The target is an ANTAR domain-containing protein from Acuticoccus, possibly a single domain of it: MADAGPGRAALDRLTGPLENVAALLCFVAGDGWDEARADVIVRLHQVGNRRDVADAIRTAERTVRAEIDAATAIDHLADKLRRRLDGAERACITDMVSKVAYAGSNSSTRASRAVARLLKG

The starting binder is a nanobody, numbered sequentially along its chain: QVQLVESGGGLVQPGGSLRLSCAASGSLVKFYIVGWYRQAPGEQRESVASMYRSGSTYYADSVKGRFTISRDNAKNTVALQMNSLKPEDTAVYYCHAFRLSLSSQYSYWGQGTQVTVSS

All structures and binding effects described here are predictions, and none has been measured.

The first mutant has phenylalanine in place of Leu100 and glycine in place of Ser104, both in CDR3, and is predicted to weaken binding. Leu100 rests against the target's Pro17, Leu18 and Val47 and shares a backbone hydrogen bond with Val47. Phenylalanine keeps all of this and also reaches Leu85, Glu89 and Ile93, while position 104 only grazes the target either way. The contacts do not explain the loss, and the starting design remains the parent sequence.

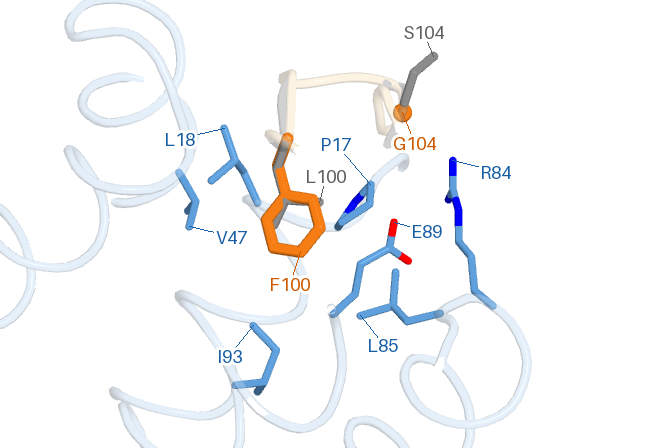
Phe100 and Gly104 near target Pro17, Leu18, Val47 and Arg84, with old side chains gray, new ones orange and target residues blue. The close-ups each come from a single predicted structure, whose polar contacts are dashed; the text follows the consensus of the predictions, so the two can differ.

Valine in place of Tyr52 and histidine in place of Arg53 in CDR2, with asparagine in place of Leu102 in CDR3, give a predicted loss. In the parent, Tyr52 hydrogen-bonds to the target's Asp95, Arg53 to the backbone of its His45 and Gly48, and Leu102 lies against its Glu19, Asp52, Asp55 and Ala56. The mutant cannot be placed reliably on the target, so which contacts survive is unknown.

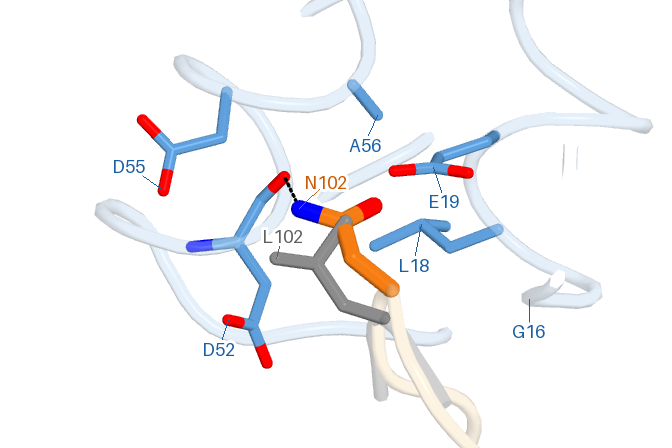
The edit from Leu102 to asparagine, beside target Glu19, Asp52, Asp55 and Ala56.

With tryptophan in place of each of Ile33, Leu100 and Ser101, the next mutant ranks far lower. Ile33, in CDR1, touches the target's Gln46, Val47 and Cys92, and Ser101 skims its Pro17, Leu18 and Asp52. No dependable binding mode emerges, perhaps because so many bulky rings together crowd the interface.

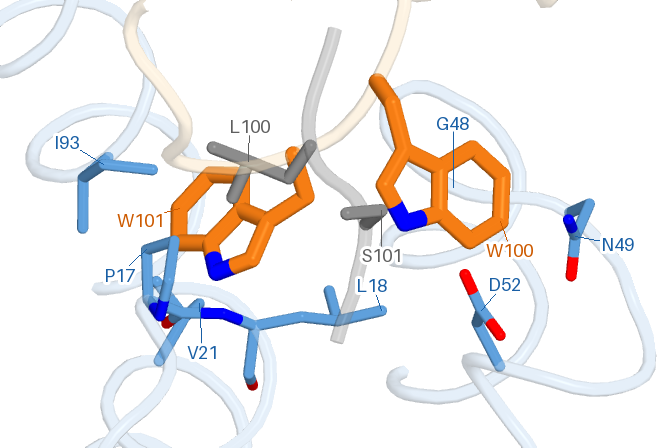
Trp100 and Trp101 laid onto the parent's pose, near target Pro17, Leu18, Val21 and Asp52.

Asparagine in place of Tyr52 and arginine in place of Gln105 are predicted to strengthen binding. Asn52 stays against the target's Gln46 but gives up the hydrogen bond to Asp95. In CDR3, Gln105 hydrogen-bonds to the target's Arg84, whereas Arg105 forms salt bridges with Asp86 and Glu89 and keeps the contact with Leu85. The binder's His96 also gains a hydrogen bond to Glu89. A positive charge beside this acidic patch is the likely benefit, though neither edit is tested alone. This mutant becomes the parent sequence.

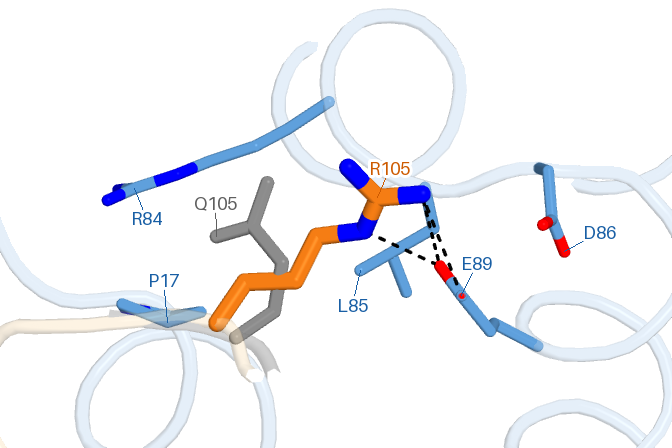
The edit from Gln105 to arginine, among target Arg84, Leu85, Asp86 and Glu89.

A mutant with aspartate in place of Asn52, tyrosine in place of Leu100 and isoleucine in place of Ser101 shows a large predicted loss. Its placement is uncertain. The edits put a charge beside the target's Gln46 and a hydroxyl-bearing ring at the nonpolar Pro17, Leu18 and Val47 patch, and either could be unfavorable.

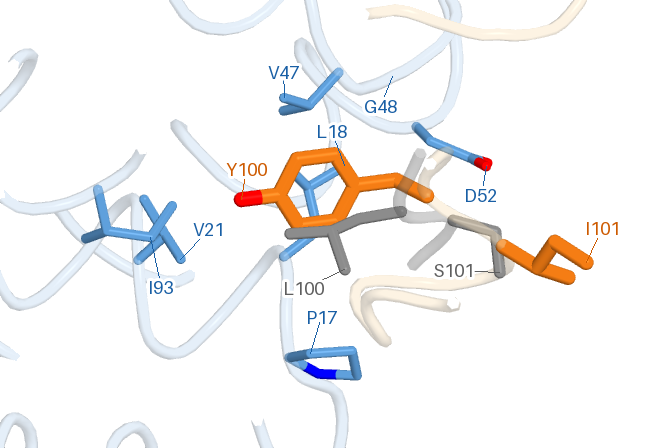
Tyr100 and Ile101 laid onto the parent's pose, near target Pro17, Leu18, Val47 and Asp52.

Leucine in place of Ser54 (CDR2) and aspartate in place of Ser107 (CDR3) are predicted to weaken binding greatly. In the parent, the backbone of Ser54 hydrogen-bonds to the target's Gln46, and Ser107 hydrogen-bonds to its Glu89. The mutant's orientation is unresolved, but an aspartate so near Glu89 would be expected to repel it.

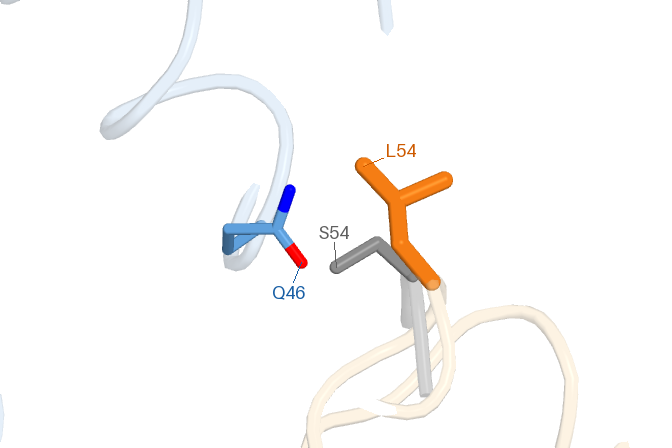
Leu54 laid onto the parent's pose, beside target Gln46.

Histidine in place of Ser103 and tyrosine in place of Arg105 rank far below the parent sequence. Ser103 only brushes the target's Gly16, Pro17 and Arg84, while Arg105 supplies the salt bridges to Asp86 and Glu89. No reliable complex is predicted, plausibly because neutral tyrosine cannot replace that charge pairing.

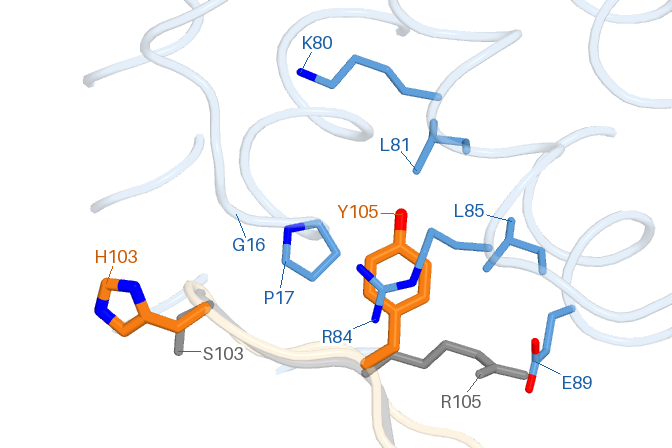
His103 and Tyr105 with target Gly16, Pro17, Arg84, Leu85 and Glu89.

Tyrosine in place of Arg53, together with glycine in place of Phe98, brings a large predicted loss. Phe98, in CDR3, covers the target's Val47, Glu89 and Cys92, and glycine leaves no side chain to fill that space. Arg53's hydrogen bonds to the target backbone are also at stake, but the modelled complex is too uncertain to separate the effects.

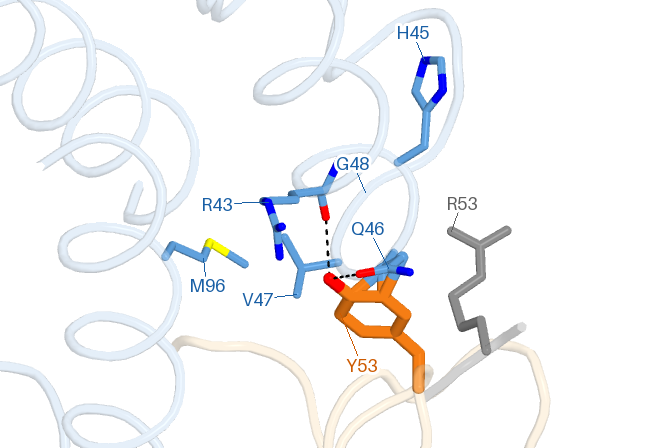
The edit from Arg53 to tyrosine, near target His45, Gln46, Val47 and Gly48.

The mutant with isoleucine in place of Arg105 and aspartate in place of Ser107 ranks far lower. It finds no convincing position on the target. Both edited residues face the target's Glu89 in the parent, so removing a positive charge and adding a negative one probably turns attraction into repulsion.

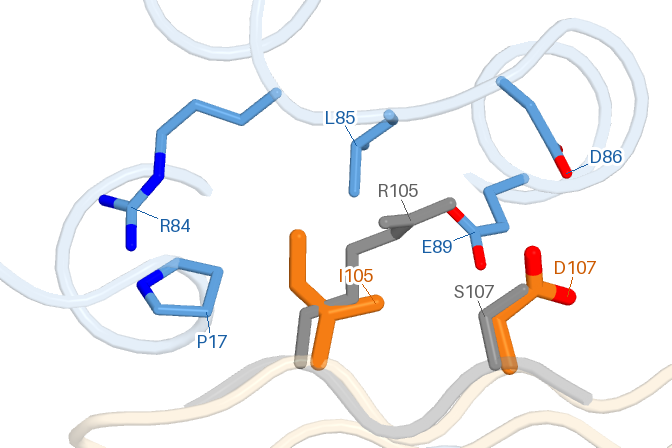
Ile105 and Asp107 beside target Leu85, Asp86 and Glu89.

Aspartate in place of Ser101, serine in place of Leu102 and leucine in place of Ser107 are predicted to weaken binding sharply. The new contacts cannot be read with confidence. Chemically, the edits set an acid near the target's Asp52, shrink the side chain lying along its Glu19, Asp55 and Ala56, and remove the hydroxyl suited to bonding with its Glu89.

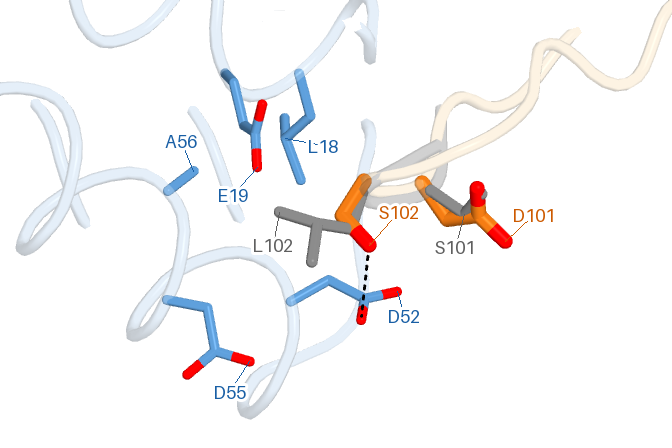
Asp101 and Ser102 near target Leu18, Glu19, Asp52 and Asp55.

Isoleucine in place of Leu28, arginine in place of Ile33 and phenylalanine in place of Arg53 give a predicted gain. Position 28, in CDR1, makes no lasting contact before or after. Ile33 leans on the target's Gln46 and Val47, whereas Arg33 hydrogen-bonds to Gln46 and lies against Cys92. Phe53 trades the old arginine's hydrogen bonds for contact with the target's Gly48 and Asn49, where a flat ring may sit well on the exposed loop. The binder's Ser54 and Leu102 also lose their backbone hydrogen bonds, so fit seems to matter more here than hydrogen bonding alone. No single edit can be credited, and all three pass into the new parent sequence.

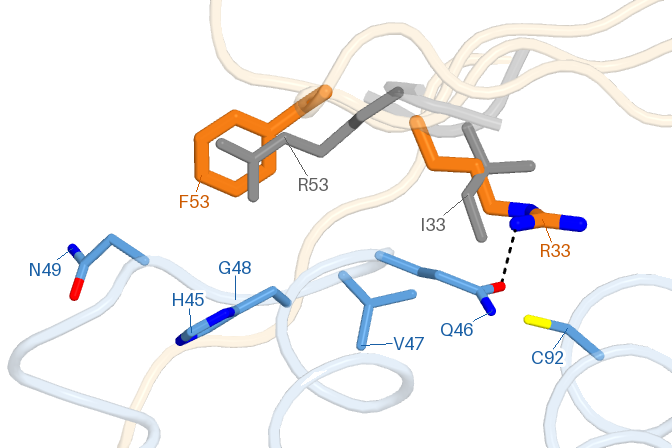
Arg33 and Phe53 with target Gln46, Val47, Gly48, Asn49 and Cys92.

Alanine in place of Arg33, isoleucine in place of Phe53 and glycine in place of Ser104 lead to a large predicted loss. Ala33 only just reaches the target's Gln46, without the hydrogen bond or the Cys92 contact. Ile53 leaves Gly48 and Asn49 and merely skims His45 and Val47, and the binder's Phe98 loses its contact with Leu85. Position 104 stays marginal, so the shorter side chains at 33 and 53 are the likelier cause.

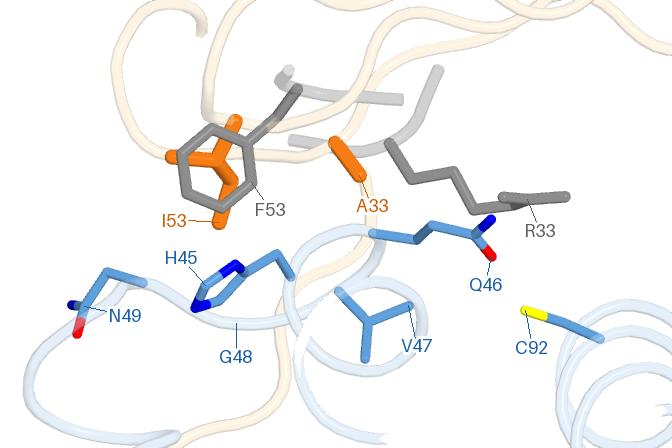
Ala33 and Ile53 with target His45, Gln46, Val47, Gly48 and Asn49.

A mutant carrying valine in place of Phe98, phenylalanine in place of Leu100 and glycine in place of Ser101 ranks far lower. In the parent, Phe98 and Leu100 both meet the target's Val47, and Phe98 extends to Leu85 and Glu89. The binding mode becomes uncertain, suggesting that a ring at 100 does not make up for the other edits.

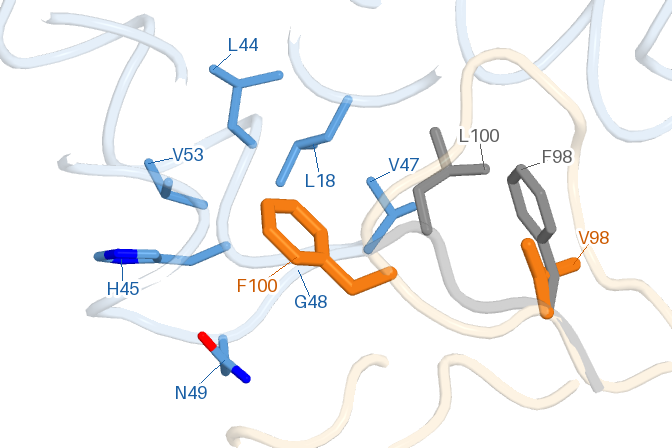
Val98 and Phe100 laid onto the parent's pose, near target Leu18, His45, Val47 and Gly48.

With phenylalanine in place of Leu100, leucine in place of Ser103 and proline in place of Arg105, the predicted loss is large. The mutant has no well-defined placement. Proline can reproduce neither Arg105's salt bridges nor the hydrogen bond it makes in this parent to the backbone of the target's Arg84, and it may also distort CDR3.

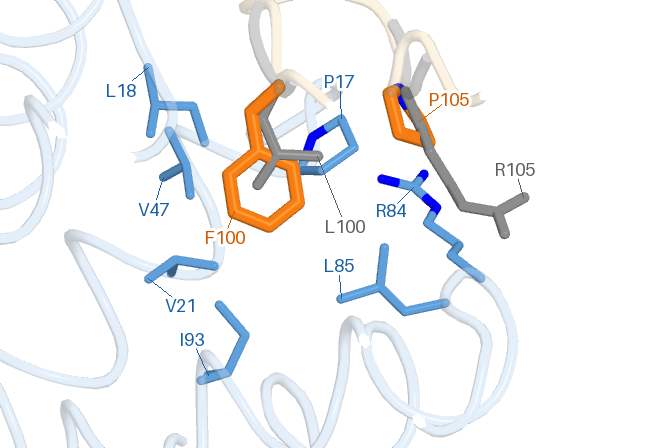
Phe100 and Pro105 near target Pro17, Leu18, Val47, Arg84 and Leu85.

Glycine in place of Ser101 and methionine in place of Ser107 are predicted to weaken binding greatly. Ser101 hardly contacts the target, but glycine could loosen the loop between Leu100 and Leu102. Methionine is poorly suited to replace Ser107's hydrogen bond to the target's Glu89. Without a trustworthy model of the complex, both explanations are tentative.

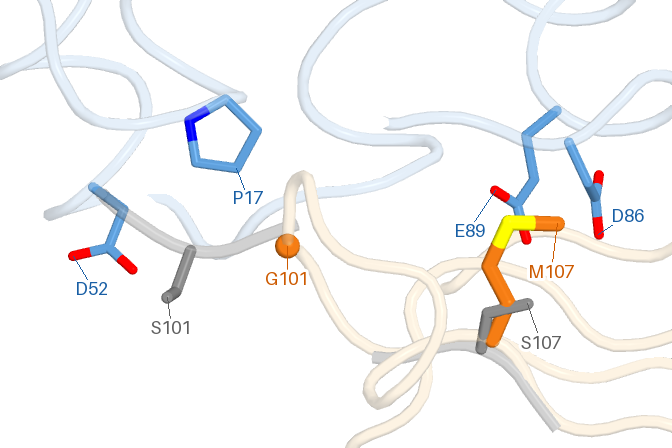
Gly101 and Met107 laid onto the parent's pose, near target Pro17, Asp52, Asp86 and Glu89.

Leucine in place of Phe53 and asparagine in place of Leu100 rank far below the parent sequence. The fit to the target is unresolved. The edits remove the ring over the target's Gly48 and Asn49 and bring a polar amide to its Pro17, Leu18 and Val47, which offer mostly nonpolar surface.

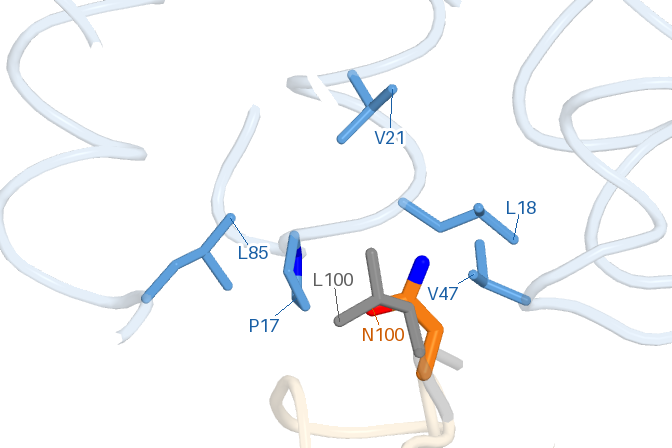
Asn100 laid onto the parent's pose, among target Pro17, Leu18, Val21 and Val47.

Glycine in place of Asn52 and isoleucine in place of Phe98 produce a large predicted loss. No clear binding mode remains. Glycine has no side chain to offer the target's Gln46, and isoleucine, although hydrophobic, may be too short to span Val47, Leu85 and Glu89 as the ring does.

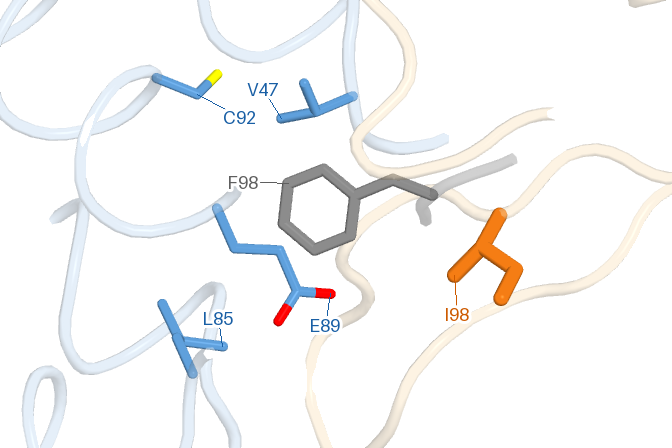
The edit from Phe98 to isoleucine, with target Val47, Leu85, Glu89 and Cys92.

The mutant with methionine in place of Phe98, valine in place of Leu100 and histidine in place of Leu102 ranks far lower. Its position on the target is again in doubt. Residues 98 and 100 stay nonpolar, which hints that shape matters around the target's Val47, though the histidine near its Glu19 and Asp52 could also be responsible.

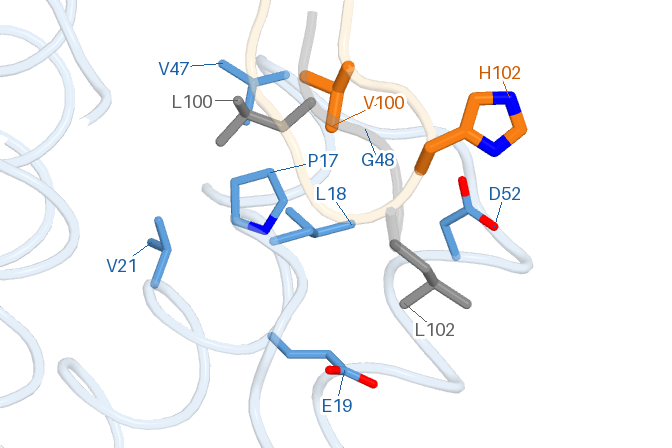
Val100 and His102 laid onto the parent's pose, near target Pro17, Leu18, Glu19, Val47 and Asp52.

Tryptophan in place of Leu100, valine in place of Leu102 and asparagine in place of Ser107 are predicted to weaken binding. Trp100 keeps leucine's contacts, adds the target's Val21, Leu85 and Ile93, and hydrogen-bonds to Glu89. Val102 gains a backbone hydrogen bond with Gly16 but loses Asp55 and Ala56, and Asn107 hydrogen-bonds to Asp86 as well as Glu89. Meanwhile the binder's Arg33 reaches Val47, but His96 loses Glu89 and Phe98 loses Leu85. The larger ring therefore fits, though possibly at the expense of its neighbors' contacts.

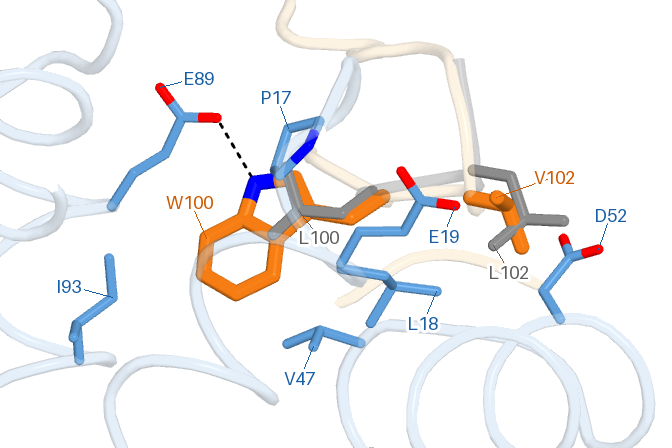
Trp100 and Val102 with target Pro17, Leu18, Glu19, Val47, Glu89 and Ile93.

The best design overall is the standing parent sequence, which differs from the start by Ile28, Arg33, Asn52, Phe53 and Arg105. It ranks far higher than the starting nanobody, and its predicted interface is of moderate confidence.

Its sequence is: QVQLVESGGGLVQPGGSLRLSCAASGSIVKFYRVGWYRQAPGEQRESVASMNFSGSTYYADSVKGRFTISRDNAKNTVALQMNSLKPEDTAVYYCHAFRLSLSSRYSYWGQGTQVTVSS

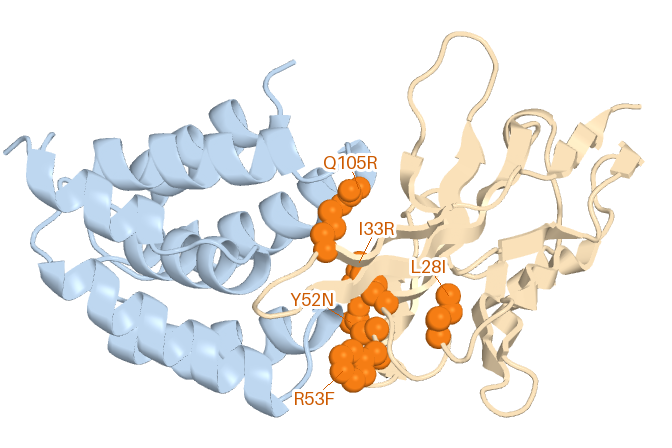
The whole final complex, with the target pale blue, the binder pale orange and the side chains that differ from the start as orange spheres.

Against this target, the predictions favor a CDR3 that combines nonpolar fit with charge pairing. Leu100 sits on the target's Pro17, Leu18 and Val47, Phe98 spans Val47, Leu85 and Glu89, and Leu102 lies along Glu19, Asp52, Asp55 and Ala56. The acidic Asp86 and Glu89 are best met by a positive side chain at binder position 105, supported by hydrogen bonds from His96, Ser107 and the framework's Trp109. Framework residues Tyr37 and Trp109 also cover the target's Ala88. Along the target's stretch from Gln46 to Asn49, the favored combination is a long hydrogen-bond donor at binder position 33, asparagine at 52 and phenylalanine at 53.

The predictions disfavor losing the charge at 105, placing an acid or a hydrophobic residue at 107, removing the ring at 98, and shortening 33 and 53. Every mutant that replaces Leu100, Ser101 or Leu102 also ranks lower, even when a larger ring at 100 touches more of the target. Because all edits come in combinations, these preferences are inferences and are less certain for any single position.